A phenylalanine on a loop, with a cluster of acidic side chains nearby, is the landmark of this site on a DUF4362 domain-containing protein from Bacillales. The binder is a 67-residue miniprotein. All structures, and the effects of all mutations, are inferred by computation rather than measured.

Target sequence: MKKFVTYISVALLVLTLTACNKSNGKESTPATDNPKKPYRSEEAITNGDVVNLQGKISNLDKFERFVANVESGKKDKIRITMYTDEGDPIFRNLDYNGEKIQYTYDNSQDAFAGSDKGKQSTTCSKIEKKDIDKGVEYRLSGCSSEVGNTFYFRVEK

Starting binder: MERRYEVTHNGRSRELTLDEFREYAERFRDSPIRRYFDQPFKVKVIGDPRFTEFSDDLDELLRLVEQ

This is the structural model for those sequences.
């Protein structure tokens, strides 16, 4: 009677209990076709975006150039990039054609955006500087819609 | 009907399902810029005017609503 050999084989399979597998939950599924790559602030800065991380501003000189060019009637465009706390970019694009400023607010990459998710645009006539308690604030004026009210840019001192 | 949560941080509010709240918490934990967002979180349960909780620890708030 050979019952004994059968039991040994079953016991050996239990040793593959290998909690040896690193249970790093991120390894559970391969990415689908084209996983979304985050637009990180370091890349945005390198690309030349004006980047505002909660008051820490990179490429501020490009914003100041844009304001001066609008005041002198010279064509210019910039992207201002800010981030949600979980790291999604929100874009404010300004394109001055020598006469009007095309402003686009773009939260289309914000995973937790509400009913206003997407791109919204307006045309504005001016960008205005106002002294505030802790520095200066820039806003758009002469806009064709209330989308212009989503623009502000603050430089603290 | 799926329960929803209003999660407020740094002046921004989000209305989330529980699965979305879990995803938000995971992404915030892994955010390379999280140190710039040092304000406390507030969580309300939509439809429950008595539930309001505050914490600097988003995972603690998630645990409280999962109970």
């Amino acid at each position: 009677m050979k019952k004994f050999v059968t039991y040994i084989s079953v016991a050996l399979l239990v040793l593959t209990l290998t909690a040896c597998n690193k249970s790093n939950g991120k390894e559970s599924t391969p990415a689908t076709d084209n996983p979304k790559k985050p637009y990180r602030s370091e890349e945005a800065i390198t690309n030349g975006d004006v980047v505002n991380l909660q008051g820490k501003i990179s490429n501020l000189d490009k914003f100041e150039r844009f304001v001066a060019n609008v005041e002198s009637g010279k064509k210019d465009k910039i992207r201002i990039t800010m981030y949600t706390d979980e790291g999604d970019p929100i874009f404010r694009n300004l394109d001055y054609n020598g006469e009007k400023i095309q402003y686009t607010y773009d939260n289309s990459q914000d995973a937790f955006a509400g009913s206003d998710k997407g791109k919204q645009s307006t045309t504005c006539s001016k960008i205005e500087k106002k002294d505030i308690d802790k520095g200066v604030e820039y806003r758009l004026s002469g806009c064709s819609s209330e989308v212009g009210n989503t623009f502000y840019f603050r430089v603290e001192k | 009907m799926e329960r929803r949560y209003e999660v407020t941080h740094n002046g921004r509010s989000r209305e989330l399902t529980l699965d979305e709240f879990r995803e938000y918490a995971e992404r915030f934990r892994d955010s390379p810029i999280r140190r710039y967002f040092d304000q406390p979180f507030k969580v309300k349960v939509i439809g429950d005017p008595r539930f309001t909780e505050f914490s600097d620890d988003l995972d603690e708030l998630l645990r409280l609503v999962e109970q």

That phenylalanine is the target's Phe112, and the acids are its Asp85, Glu86, Asp88 and Asp110. Two binder strands and a helix face these residues, while a binder loop reaches the target's Leu53, Gln54 and Tyr83. Each trial mutates the working design, the best binder so far, and is judged against it.

## Trial 1: Pro32 and Ile33

The binder's Pro32 grazes the target's Arg40, and Ile33 rests on the target's Leu53, Tyr83 and Gly87. If only improvements are worth keeping, does phenylalanine in place of both loop residues qualify?

It does not; predicted binding falls sharply. Phe33 keeps the isoleucine's partners, but Phe32 finds no lasting contact. The binder's Tyr36 and Phe37 also lose the target's Leu53 and Thr84, respectively, suggesting that one or both mutations distort the loop.

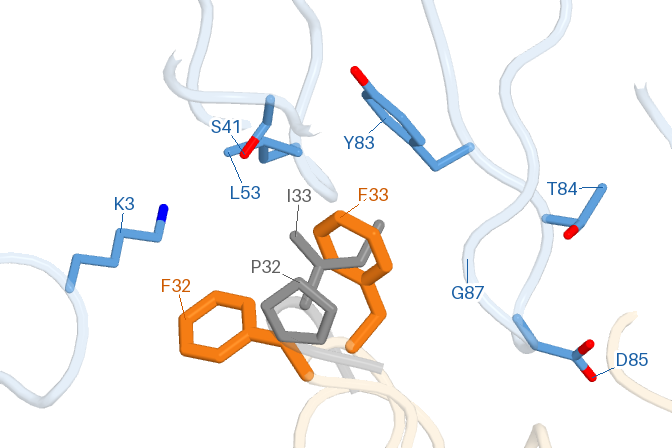
Phenylalanine in place of Pro32 and Ile33, with old side chains gray, new ones orange, and target residues, including Leu53, Tyr83 and Gly87, blue. In every panel, a dashed line is a polar contact in that particular model; some don't hold up in repeat predictions, and the text doesn't count them.

## Trial 2: Phe37

In the same binder loop, Phe37 lies against the target's Gln54, Thr84 and Asp85. Would binding be better or worse with lysine in its place?

Far worse, by prediction. No reliable bound arrangement emerges. A positive charge might seem suited to an aspartate, but a flexible lysine probably cannot replace the ring's broad packing surface.

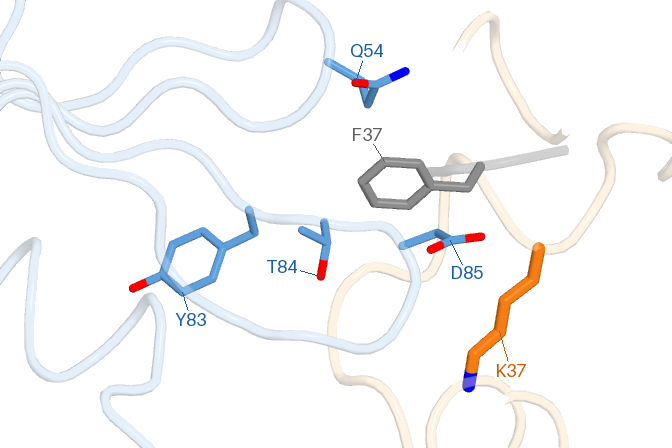
Lysine in place of Phe37, with the target's Gln54, Thr84 and Asp85.

## Trial 3: Phe37

Leucine in place of Phe37 offers those same target residues a smaller hydrophobic group. Keep or toss?

Toss; modelled binding worsens greatly. The binder's placement becomes uncertain, so hydrophobicity alone seems insufficient. Both substitutions point to the ring's size and flat shape.

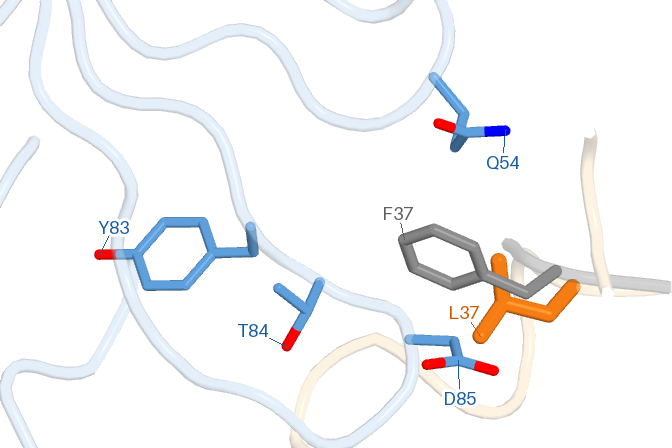
Leucine in place of Phe37, with the target's Gln54, Thr84 and Asp85.

## Trial 4: Arg27

Arg27, on the binder's first helix, leans on the target's Glu86 and forms a salt bridge with its Asp88. What is the consequence of glutamate in place of Arg27?

Much reduced predicted binding, with no dependable docking. Reversing the charge likely replaces an attraction with repulsion from both acids.

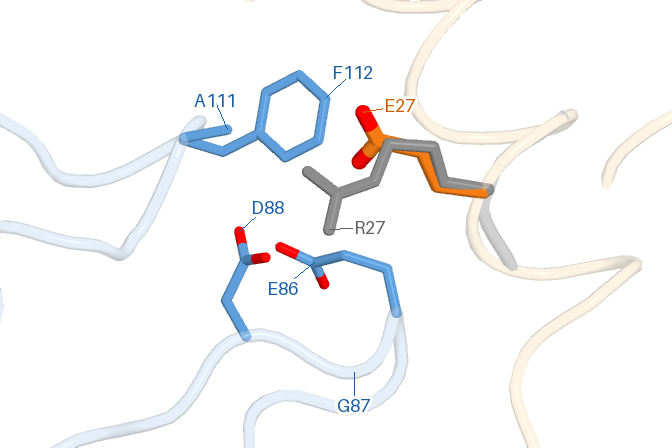
Glutamate in place of Arg27, with the target's Glu86, Asp88 and Phe112.

## Trial 5: Ile33 and Phe37

These binder residues span the target's surface from Leu53 and Tyr83 to Gln54 and Asp85. Does valine in place of Ile33, with leucine in place of Phe37, strengthen binding?

No, binding is expected to be far weaker. The complex is poorly defined, perhaps because the loop fills less space. Leucine alone already causes a large loss, so valine's effect is unknown.

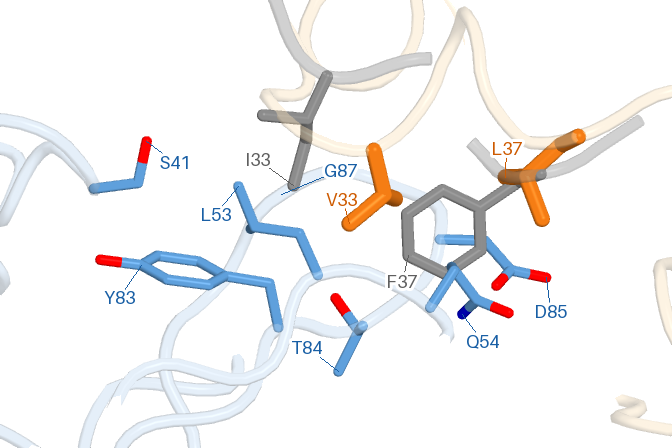
Valine and leucine in place of Ile33 and Phe37, with the target's Leu53, Gln54 and Tyr83.

## Trial 6: Glu23

Glu23, on the binder's first helix, sits against the target's Phe112. What does aspartate in its place do to affinity?

It lowers predicted affinity steeply. Asp23 still meets the ring, but the binder shifts: Arg27 loses its bridge to the target's Asp88, and Ile33 leaves the target's Leu53. In this arrangement, a shorter side chain may keep its contact only at the expense of others.

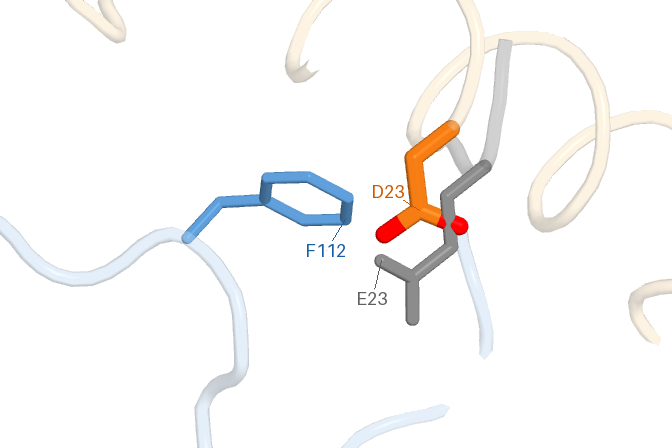
Aspartate in place of Glu23, with the target's Phe112.

## Trial 7: Arg14 and Arg27

Arg14, on the binder's second strand, forms salt bridges with the target's Asp85 and Glu86 and touches its Phe112; Arg27 pairs with the target's Asp88. Does methionine in place of Arg14, with leucine in place of Arg27, qualify as an improvement?

It does not; computed binding drops a long way. No convincing complex forms. Neutral side chains cannot make those salt bridges, a likely cause, though each mutation's share is unknown.

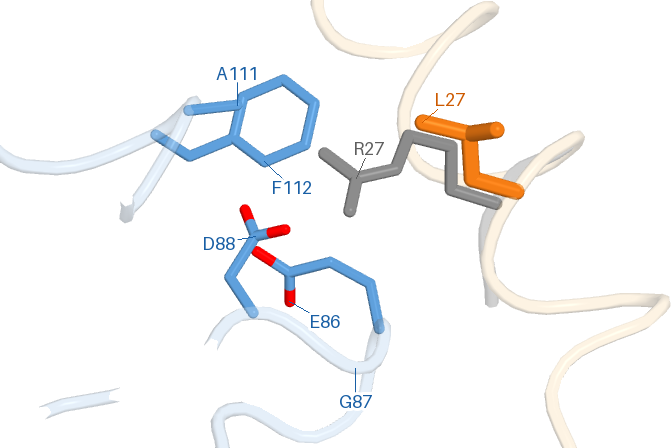
Leucine in place of Arg27, with the target's Glu86 and Asp88.

## Trial 8: Arg27 and Phe37

The binder's Arg27 meets the target's Glu86 and Asp88, while Phe37 covers the target's Gln54, Thr84 and Asp85. Is binding better or worse with methionine in place of Arg27 and glutamine in place of Phe37?

Much worse, the prediction suggests, and the binder has no clear position. Losing either the charge or the ring could be responsible.

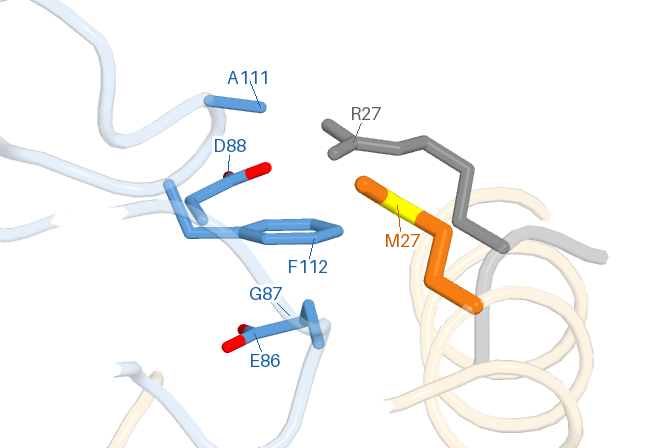
Methionine in place of Arg27, with the target's Glu86 and Asp88.

## Trial 9: Arg12

From the binder's second strand, Arg12 makes a salt bridge to the target's Asp110 and a hydrogen bond to the backbone of its Phe112. Valine in place of Arg12: keep or toss?

Toss; predicted binding worsens severely, leaving the docking unresolved. Valine suits a strand but can form neither polar link, which probably explains the loss.

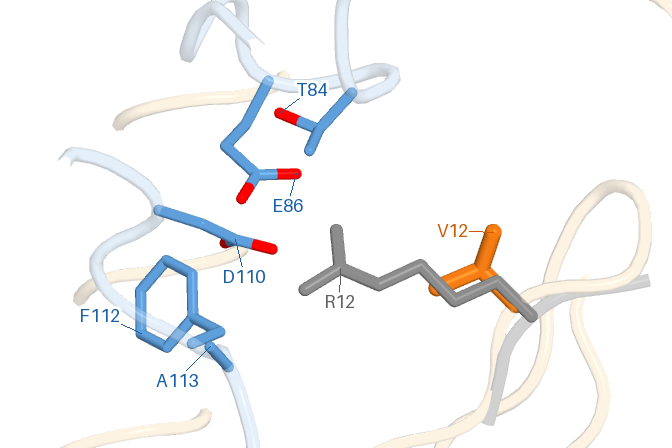
Valine in place of Arg12, with the target's Asp110 and Phe112.

## Trial 10: Glu20

Glu20, on the binder's first helix, only brushes the target's Phe112. What follows from tryptophan in its place?

Enhanced predicted binding, so Trp20 joins the working design. It packs against the target's Phe112, as the binder's Arg12 and Arg27 now also do. The broad indole likely buries that ring better than a charged glutamate can.

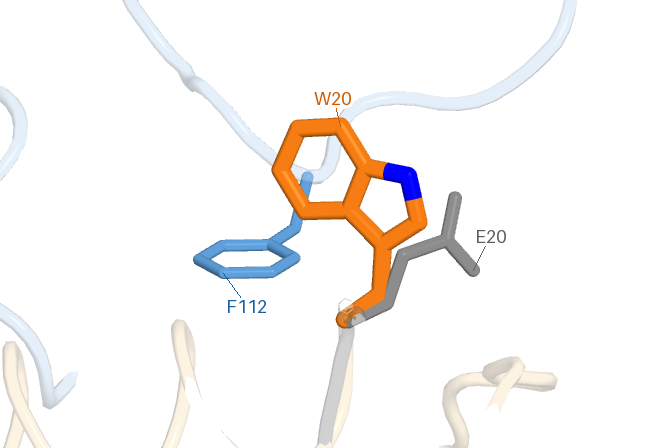
Tryptophan in place of Glu20, with the target's Phe112.

## Trial 11: Phe54

Phe54, on the binder's fourth strand, has no consistent partner on the target. Does tyrosine in its place strengthen binding?

No, modelled binding gets weaker. Tyr54 also lacks a stable contact, yet the binder moves. The contacts do not explain the loss.

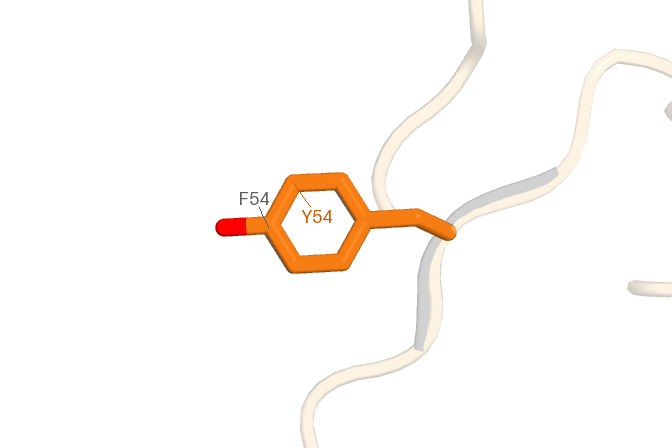
Tyrosine in place of Phe54, with no target residue near enough to draw.

## Trial 12: Ile33 and Ser55

The binder's Ile33 nestles against the target's Leu53, Tyr83 and Gly87, whereas Ser55, on the binder's fourth strand, makes no lasting contact. What do alanine in place of Ile33 and phenylalanine in place of Ser55 do to affinity?

They lower expected affinity greatly, and no trustworthy placement remains. Alanine may leave a gap at the interface, or the added ring may disturb the fold.

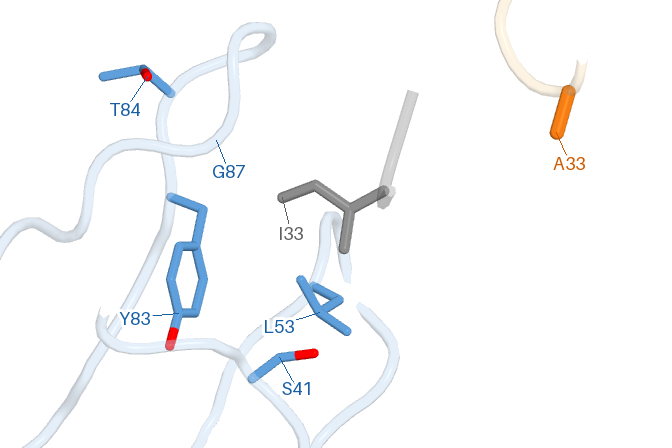
Alanine in place of Ile33, with the target's Leu53, Tyr83 and Gly87.

## Trial 13: Phe54

Aspartate in place of Phe54 puts a charge at a binder position with no regular target contact. Does it earn a place?

It does not; predicted binding goes down heavily. The binder shifts, while Asp54 gains no firm partner. With tyrosine also unfavorable, the phenylalanine may support the binder's own fold, where polarity would be costly.

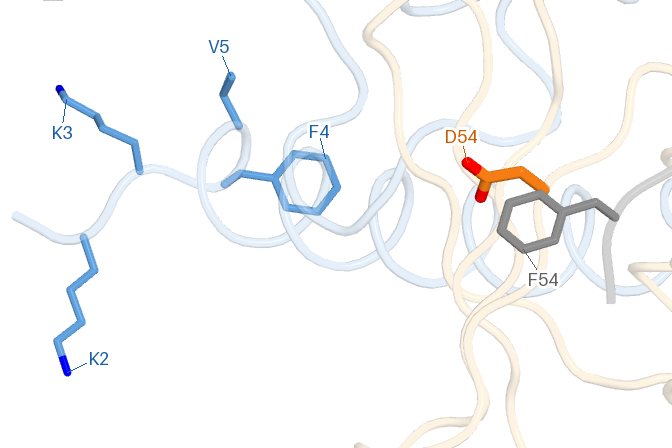
Aspartate in place of Phe54, with the target's Lys2, Lys3, Phe4 and Val5.

## Trial 14: Gln39

The binder's loop residue Gln39 skims the target's Gln54. With phenylalanine in place of Gln39, would the binder hold the target more tightly or less?

Far less tightly, as modelled. The binder cannot be placed with confidence, and the faint original contact does not account for so large an effect.

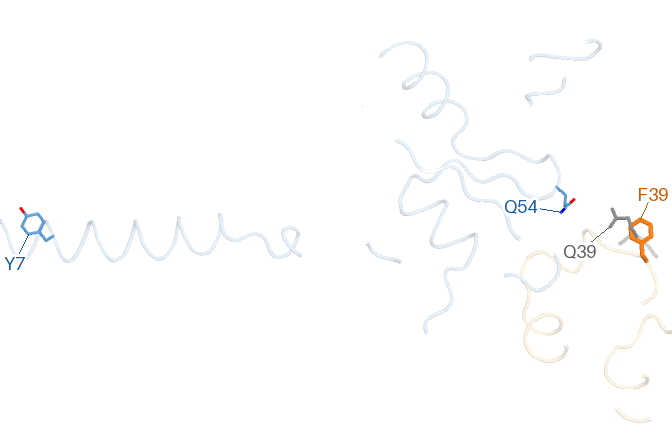
Phenylalanine in place of Gln39, with the target's Tyr7 and Gln54.

## Trial 15: Arg27 and Ile33

In the working design, Arg27 touches the target's Glu86 and Phe112 but no longer bridges to its Asp88. Ile33 still meets the target's Leu53, Tyr83 and Gly87. Lysine in place of Arg27 and tyrosine in place of Ile33: keep or toss?

Keep; predicted binding improves, and both enter the working design. The binder shifts, and both positions retain their partners. Lys27 restores the salt bridge to the target's Asp88, while Tyr33 rests on the target's Ser41 and hydrogen bonds to its backbone. Tyrosine's hydroxyl offers a polar link that isoleucine and phenylalanine lack, but neither mutation can be credited separately.

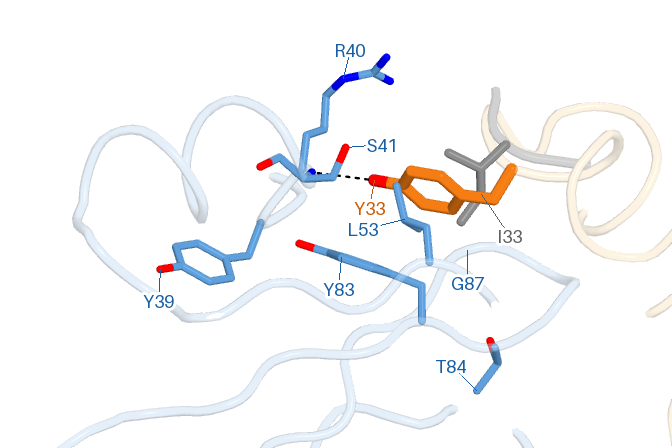
Tyrosine in place of Ile33, with the target's Ser41, Leu53, Tyr83 and Gly87.

## Trial 16: Glu23

The binder's Glu23 now only grazes the target's Phe112. What is the consequence of aspartate in its place this time?

Essentially unaltered predicted binding, so Glu23 stays. Asp23 makes the same glancing contact. The mutation that is costly in trial 6 may be tolerated here because the binder's Trp20 and Lys27 now help cover the ring.

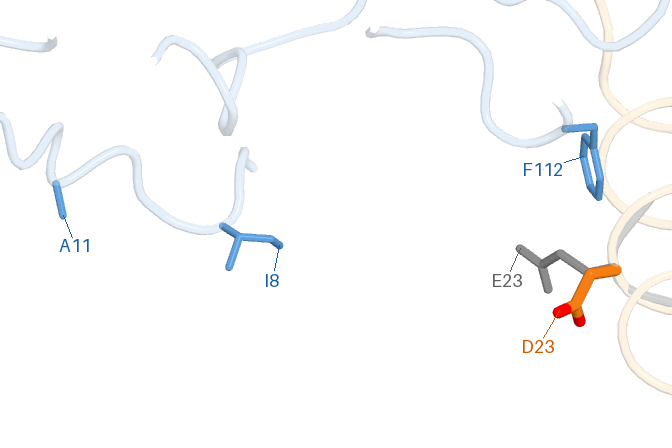
Aspartate in place of Glu23, with the target's Ile8, Ala11 and Phe112.

## Trial 17: Arg4

Arg4, in a loop near the binder's amino terminus, has no persistent target contact. Does lysine in its place strengthen binding?

No, computed binding stays about the same, and Arg4 remains. Although the binder shifts, Lys4 finds no steady partner either. Keeping the charge at a position outside the interface probably changes little.

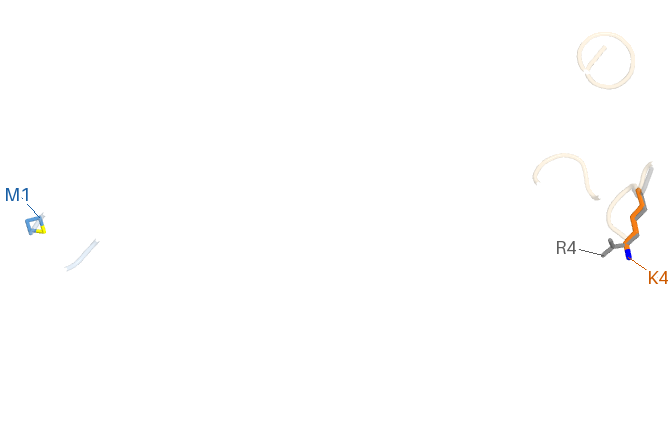
Lysine in place of Arg4, with the target's Met1.

## What the target wants

The best design carries tryptophan in place of Glu20, lysine in place of Arg27 and tyrosine in place of Ile33. It is predicted to bind far better than the start, with a confidently modelled interface.

Final binder: MERRYEVTHNGRSRELTLDWFREYAEKFRDSPYRRYFDQPFKVKVIGDPRFTEFSDDLDELLRLVEQ

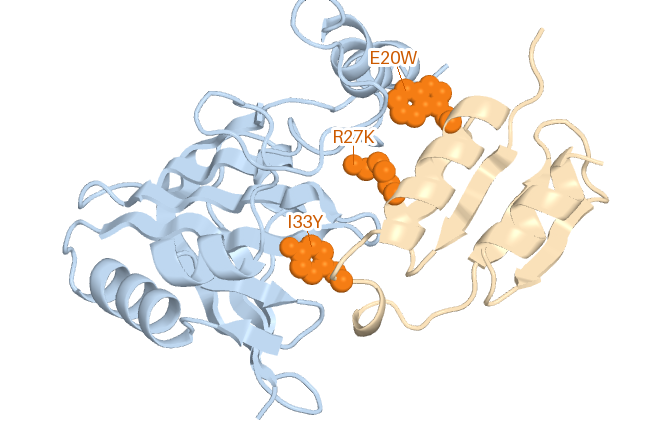
The final complex, with the target pale blue, the binder pale orange and the mutated side chains as orange spheres.

The predictions favor a binder that surrounds the target's Phe112 with large hydrophobic side chains, here Leu16, Trp20 and Tyr24, and meets the neighboring acids with long, positive ones. The binder's Arg12 pairs with the target's Asp110, Arg14 with its Asp85 and Glu86, and Lys27 with its Asp88. The binder's His9, Tyr24 and Ser31 also hydrogen bond to the target's Asp85, though no trial tests them.

In the binder's loop, the predictions favor phenylalanine at position 37 and, at least alongside Lys27, tyrosine at position 33. They disfavor losing the ring at 37, putting an acid at 27, or stripping positive charges from the interface. They also favor keeping the binder's Gln39 and Phe54, since a position with little target contact is not necessarily free to change.